Scientist: What does the starting antibody Fv hold on to on this target, a TIGR02647 family protein from Pseudomonadota?

The target sequence is: MPYTQELIEEMNLLARYDLSNSLAGLKVHHDATQEVLAGIKRLHEKGLISQVDGGYLTGLGRDAAEHAQVLLTILNPTA

The starting design is: VH: EVTLKESGPALVKPTQTLTLTCTFSGFSLSKDIGVVGWIRQPPGKALEWLANIYRGDFKKYNPSLKNRLTISKDTSKNQVVLTMTNMDPVDTATYYCARLEGTYFDVWGQGTMVTVSS VL: DIQMTQSPSSLSASVGDRVTITCLASEDIGVHLAWYQQKPGKAPKLLIYAADNLESGVPSRFSGSGSGTDYTLTISSLQPEDFATYYCQQDMHSSITFGGGTKVEIK

In silico complex, binder last:
């Protein structure tokens, strides 16, 4: 199974970024679920986002978020 | 504290393959190698990015040099290796490895000068 | 491929002068711009990250500004140790490019 629960959480977080606004970031607050807090930390460790609790997409992070959002558009026929 | 040091040949003949190694020294109990890039600078000229290797062995290359470059990581040796094929005198430069933090290089090696000539 | 056009290519200024260096991106790079200082025979040193954030240990006379495509490095009061070449760098799409550099000479 290529999609672990941890990877799904990371892709969901990447999908929350507004790709139409290059100045937009994300902030995960300390009261989020443990899965979200751990997921945002893993994205930072992988070099995909600028801060341990969110911030801006890095260059690689933007590539990843673009692919995730395009995939979701293709898979979601009602949009 | 993490430091990086480049090693490799000072002189390479045209058409030969250059192999450069970036070795980490120092340690942090909470950190791995992270994301490492290679940058070169011909004498008196601007910086040119060559390649990055990310956590999980994902790689990105300068599109104009992609067919000549290979980057790899050996975490057991704290090393990142860059290979550049078919060297030409125009490839004469100082080669740096550096750590990529987010979108910027925060720690640089001292650089190693590579001369390509007969 | 995002091109970074840096100007001027060189300048001479006196100690105490305000120096401004510009970098133009060929497309929107948001906050993904860094500035480096490089002295002869040395590796580059990070000055500014994310367009306007000063790296630890960098003097407060250095500042960055800009967003979108137009970015500026300012030295508010030039010092003798600021003789160096300065580079901008972008990483918007994991394909990194540098500006052509600005050589700052002190009179």

Colleague: It sits across a helix and neighboring loops. I'll number the heavy chain (HC) and light chain (LC) sequentially along each. HC Y54 and F58 rest against target L60, HC R55 against target K46, and HC T103 against target T58, while HC K60 forms a salt bridge with target D63.

LC D28 hydrogen-bonds to target S22, LC H32 to the backbone of target L57, and LC S94 to target D63. LC S94 also meets target G59, LC V31 meets target Y56, and LC M92 and H93 lie against target R62. These structures, and every gain or loss I describe, are computed estimates rather than measurements.

Scientist: What happens with HC K31→T and LC S94→G?

Colleague: Computed binding goes down, so the starting design remains the incumbent, our best so far. HC K31 has no stable contact, but glycine at LC 94 removes a hydroxyl near target D63 and may loosen the loop. That is an inference, since the mutant cannot be placed reliably.

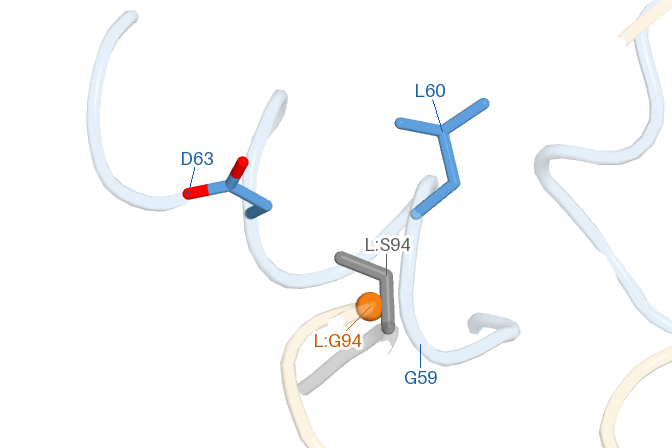
LC S94→G, with the old side chain in gray, the new residue in orange, and target G59, L60 and D63 in blue. Throughout, dashed lines are the polar contacts of just the one model drawn; only those that persist from model to model count as bonds in the text.

Scientist: And HC T103→F with LC M92→D?

Colleague: This mutant ranks worse. A bulky ring replaces the threonine against target T58, and a short acid replaces the methionine along target R62. Crowding or lost packing could be responsible, but its pose is uncertain.

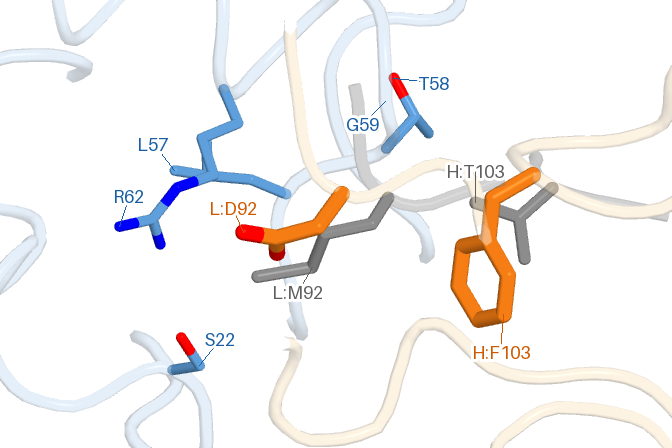
LC M92→D and HC T103→F, with target S22, T58 and R62.

Scientist: How about HC G102→N with LC M92→F?

Colleague: The pair is predicted to be advantageous and becomes the incumbent. In CDR-H3, glycine only grazes target T58, whereas asparagine lies against both S50 and T58. In CDR-L3, phenylalanine keeps target R62 and also reaches S22. LC H32 now meets target Y56, and the bond from LC S94 to target D63 becomes a backbone one. Both new side chains seem to fill available space, though neither can take the credit alone.

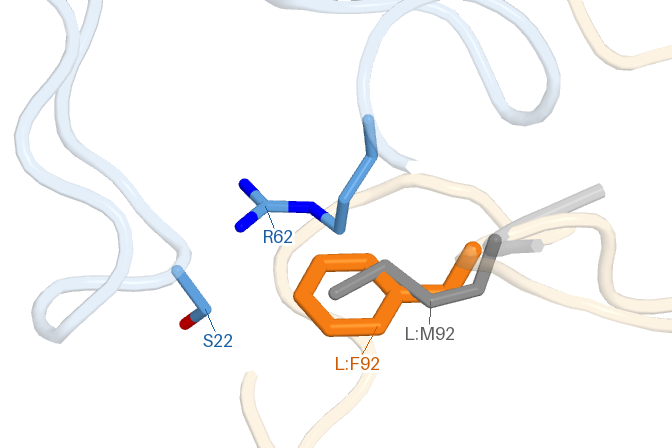
LC M92→F beside target S22 and R62.

Scientist: From there, what do HC Y54→I and HC N102→S do?

Colleague: Computed binding drops sharply, and no dependable pose emerges. Isoleucine is hydrophobic but lacks the flat ring that covers target L60. Serine may be too short to span target S50 and T58 as asparagine does.

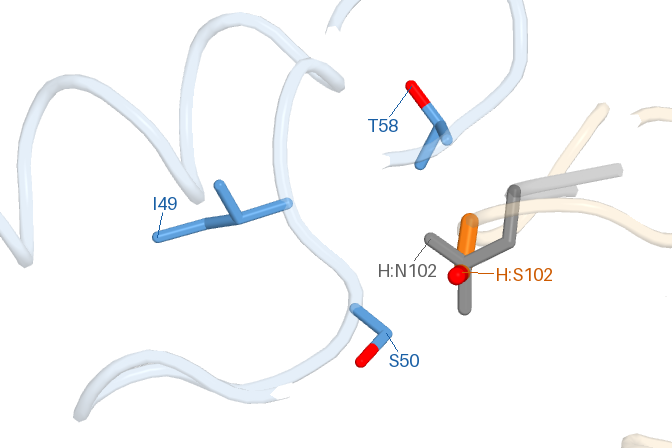
HC N102→S near target I49, S50 and T58.

Scientist: Suppose the swaps are HC Y54→M and HC R55→L, in CDR-H2?

Colleague: That ranks far worse. In the incumbent, HC R55 hydrogen-bonds to the backbone of target E45, which a leucine side chain cannot do. Methionine also trades the ring on target L60 for a flexible chain. Either could matter, as the new contacts are unresolved.

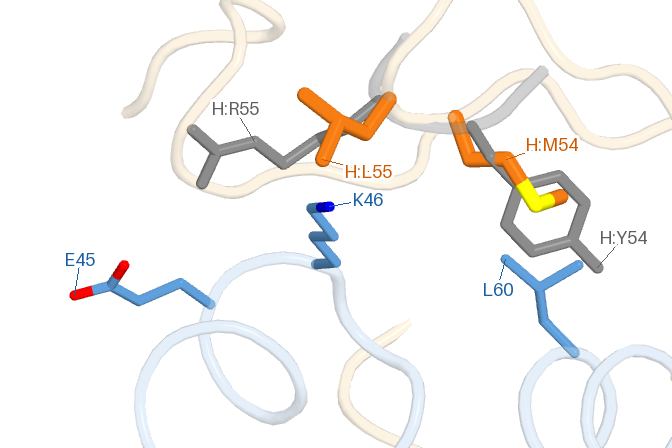
HC R55→L and HC Y54→M, with target E45, K46 and L60.

Scientist: What about HC K60→L with LC G30→T?

Colleague: It is predicted to be very damaging. Leucine cannot keep the salt bridge to target D63, and threonine adds bulk where the CDR-L1 glycine skims target S22 and L23. The lost charge is a plausible cause, although there is no trustworthy pose to check.

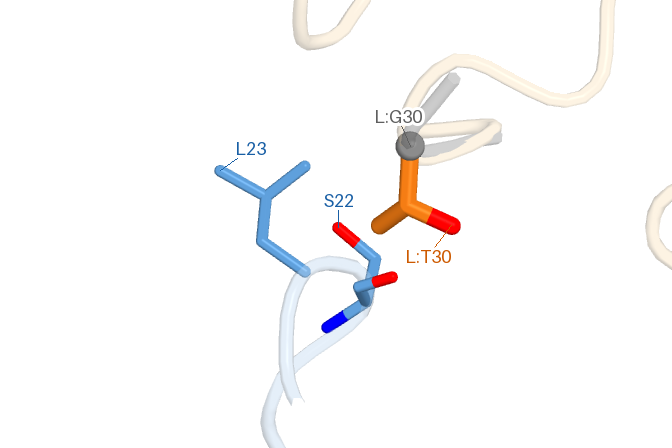
LC G30→T, overlaid on the earlier design's pose, near target S22 and L23.

Scientist: And HC I33→G with HC G56→T?

Colleague: Computed binding goes up, and both swaps carry forward. Neither old residue has a steady contact. Now HC T56 rests against target K46, and HC G33 brushes target E45. HC R55 exchanges its hydrogen bond to that glutamate's backbone for a salt bridge, and HC K60 gains contact with target L60. Threonine may supply useful surface, while removing isoleucine may let its neighbors settle.

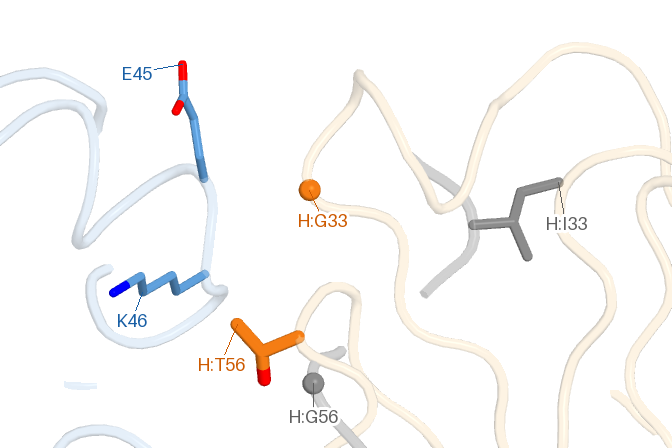
HC G56→T and HC I33→G beside target E45 and K46.

Scientist: What if HC R55→F comes with the reversion LC F92→M?

Colleague: The mutant ranks far below the incumbent and has no clear placement. Phenylalanine cannot pair with the charge of target E45, and methionine gives up the ring spanning target S22 and R62. I can't separate those costs.

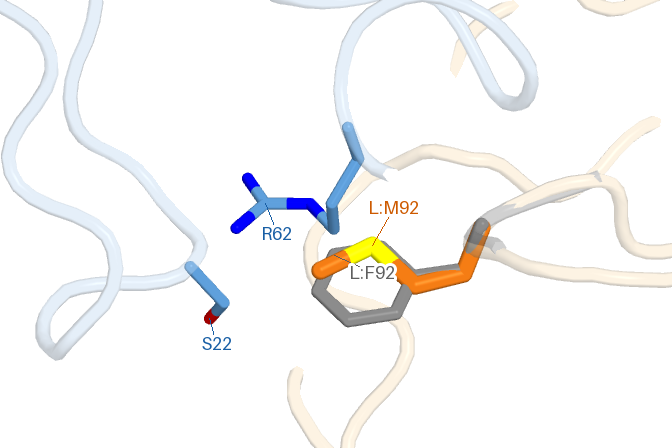
LC F92→M, superimposed on the earlier design's pose, with target S22 and R62.

Scientist: How do HC G33→S and LC S94→R fare?

Colleague: They rank better, giving a new incumbent. Serine in CDR-H1 makes fuller contact with target E45 than glycine does. Arginine keeps the backbone hydrogen bond to target D63, and neighboring LC H93 now touches and hydrogen-bonds to target E66. HC R55 loses its salt bridge, so that bond appears dispensable. A positive charge at LC 94 may suit the acidic target D63 and E66, though it forms no salt bridge.

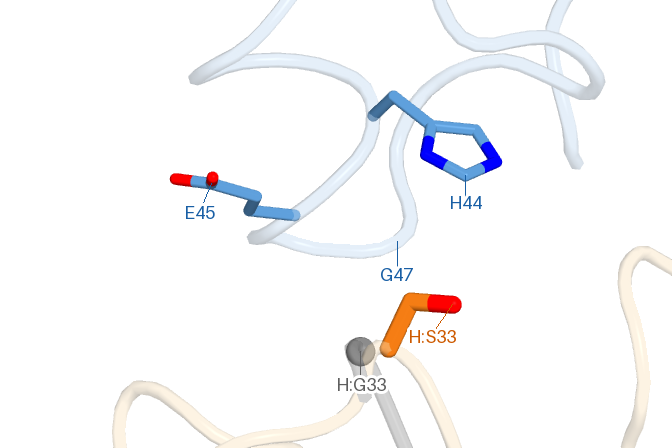
HC G33→S near target H44, E45 and G47.

Scientist: Then LC H93→Q with LC R94→A?

Colleague: Computed binding falls. Glutamine retains the contact with target R62 and the hydrogen bond to E66, but no longer packs against E66. Alanine keeps the backbone bond to target D63, and HC S33 gains target H44. With the hydrogen bonds preserved, the missing ring or positive charge may explain the decline.

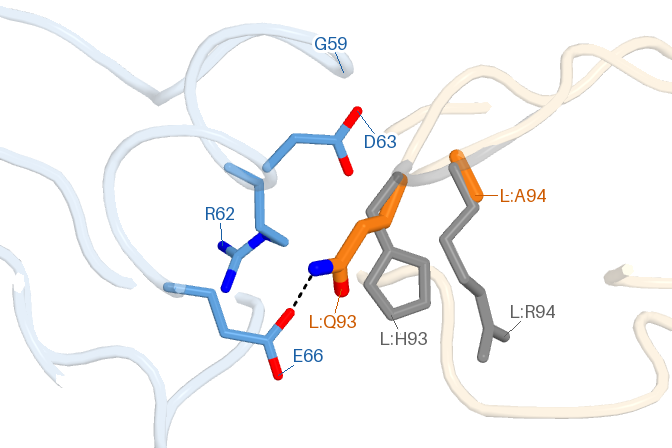
LC H93→Q and LC R94→A, with target R62, D63 and E66.

Scientist: What comes of LC F92→D and LC H93→K?

Colleague: They rank far worse. Aspartate gains a salt bridge to target R62 and a hydrogen bond to target S22, but the ring's packing is gone. Lysine loses target E66 and puts a positive charge close to R62. LC D28 also loses its bond to target S22, while HC N102 and LC V31 and H32 gain contacts. Those additions apparently cannot offset the losses and the repulsion.

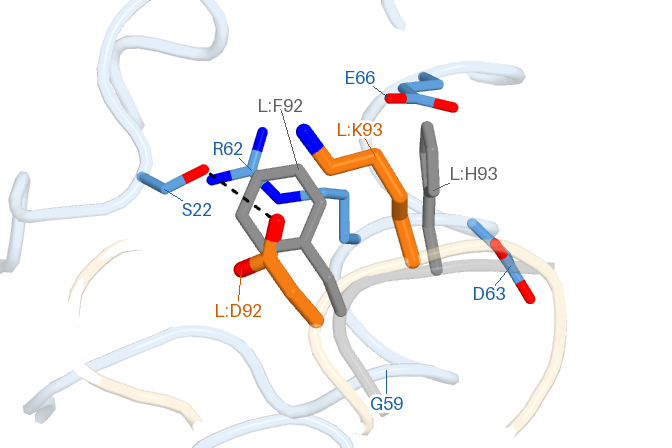
LC H93→K and LC F92→D among target S22, R62, D63 and E66.

Scientist: And HC K60→V with HC N102→D?

Colleague: Computed binding goes down steeply. Valine loses the salt bridge to target D63 and scarcely reaches L60. Aspartate holds target S50 but lets go of T58. The backbone bond from LC R94 to target D63 disappears too, so leaving that acid without its partners is a likely cost.

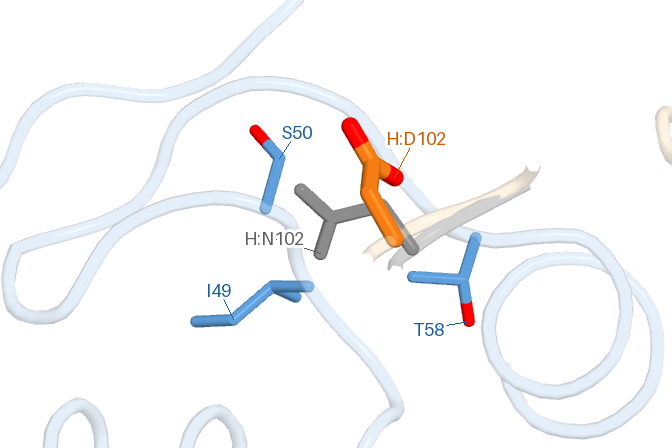
HC N102→D beside target I49, S50 and T58.

Scientist: What is the prediction for LC D91→L with LC R94→Y?

Colleague: The pair is predicted to be strongly damaging. LC D91 hardly touches target G59, and LC R94 bonds to target D63 through backbone, so the old contacts explain little. Two bulky, uncharged replacements might reshape CDR-L3, but the mutant's position is unresolved.

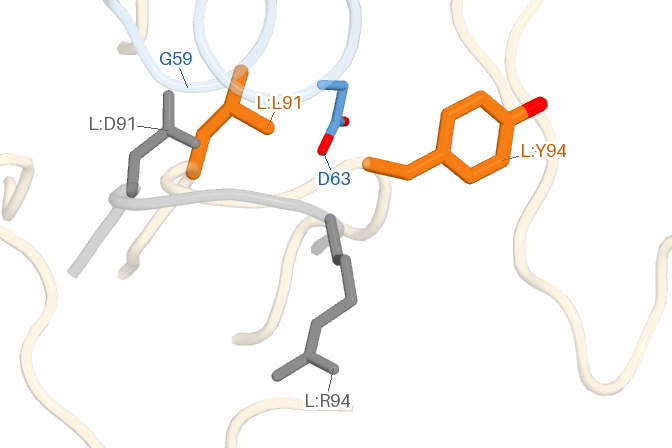
LC R94→Y and LC D91→L, with target G59 and D63.

Scientist: How about HC Y54→F and LC V31→A?

Colleague: This mutant ranks much worse. Phenylalanine still rests on target L60, and alanine loses only a glancing contact with target L23. The contacts don't explain so large a fall, and the missing hydroxyl cannot be blamed separately from the shortened valine.

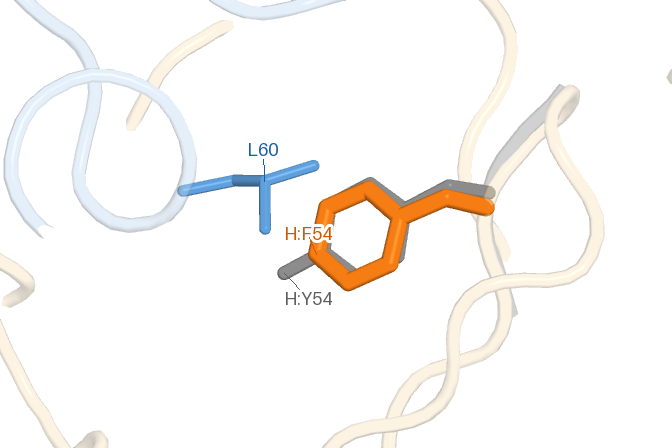
HC Y54→F beside target L60.

Scientist: And LC D91→L paired with LC F92→V?

Colleague: Computed binding is far lower, with no settled pose. Valine is probably too short to span target S22 and R62. The aspartate near target G59 may support the loop's shape, but neither mutant replacing it isolates that effect.

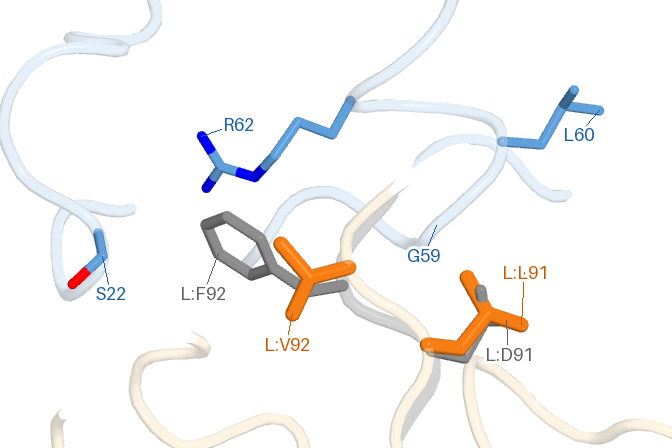
LC F92→V and LC D91→L, overlaid on the earlier design's pose, near target S22, G59 and R62.

Scientist: What do HC T103→H and LC F92→E give?

Colleague: A large drop in computed binding. Histidine may fit poorly where threonine meets target T58. Glutamate could in principle pair with target R62, but it sacrifices the aromatic surface against that residue and S22. Without a reliable pose, both explanations are tentative.

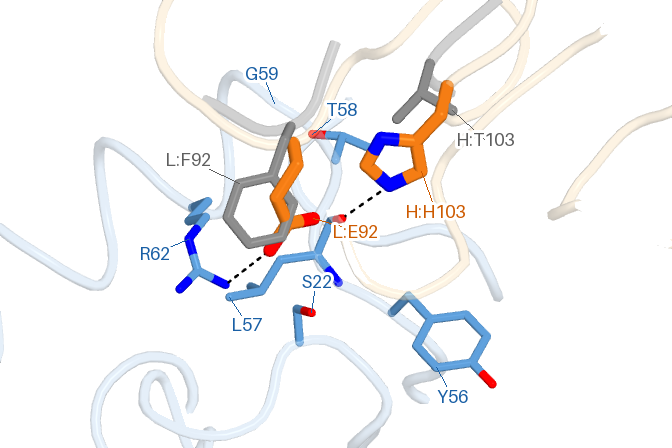
LC F92→E and HC T103→H, with target S22, T58 and R62.

Scientist: Which design is best overall?

Colleague: The incumbent carrying HC I33→S, G56→T and G102→N with LC M92→F and S94→R. It ranks far better than the start, and its interface is predicted with confidence.

Its sequence is: VH: EVTLKESGPALVKPTQTLTLTCTFSGFSLSKDSGVVGWIRQPPGKALEWLANIYRTDFKKYNPSLKNRLTISKDTSKNQVVLTMTNMDPVDTATYYCARLENTYFDVWGQGTMVTVSS VL: DIQMTQSPSSLSASVGDRVTITCLASEDIGVHLAWYQQKPGKAPKLLIYAADNLESGVPSRFSGSGSGTDYTLTISSLQPEDFATYYCQQDFHRSITFGGGTKVEIK

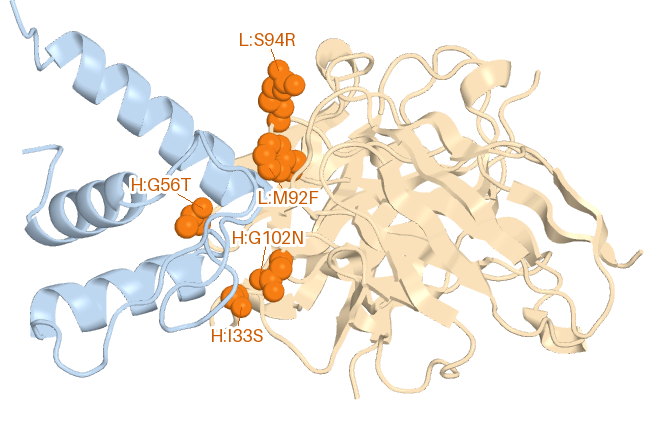
The whole final complex, with the target pale blue, the binder pale orange, and side chains that differ from the start as orange spheres.

Scientist: So what does this target want from a binder?

Colleague: The predictions favor aromatic packing with well-placed polar partners. Along the helix, that means HC Y54 and F58 on target L60, positive HC K60 at target D63, LC F92 across target S22 and R62, and LC H93 at target E66, with arginine beside it at LC 94. Compact polar residues suit the surroundings: HC S33 at target E45, alongside HC R55; HC T56 at target K46; and HC N102 and T103 at target T58. LC D28 and H32 hold target S22 and Y56.

They disfavor acids or smaller side chains at LC 92, lysine beside target R62, hydrophobic replacements at HC 55, HC 60 or LC 91, rings at HC 103, and giving up tyrosine at HC 54. Since the swaps come in pairs, each single-position preference remains an inference.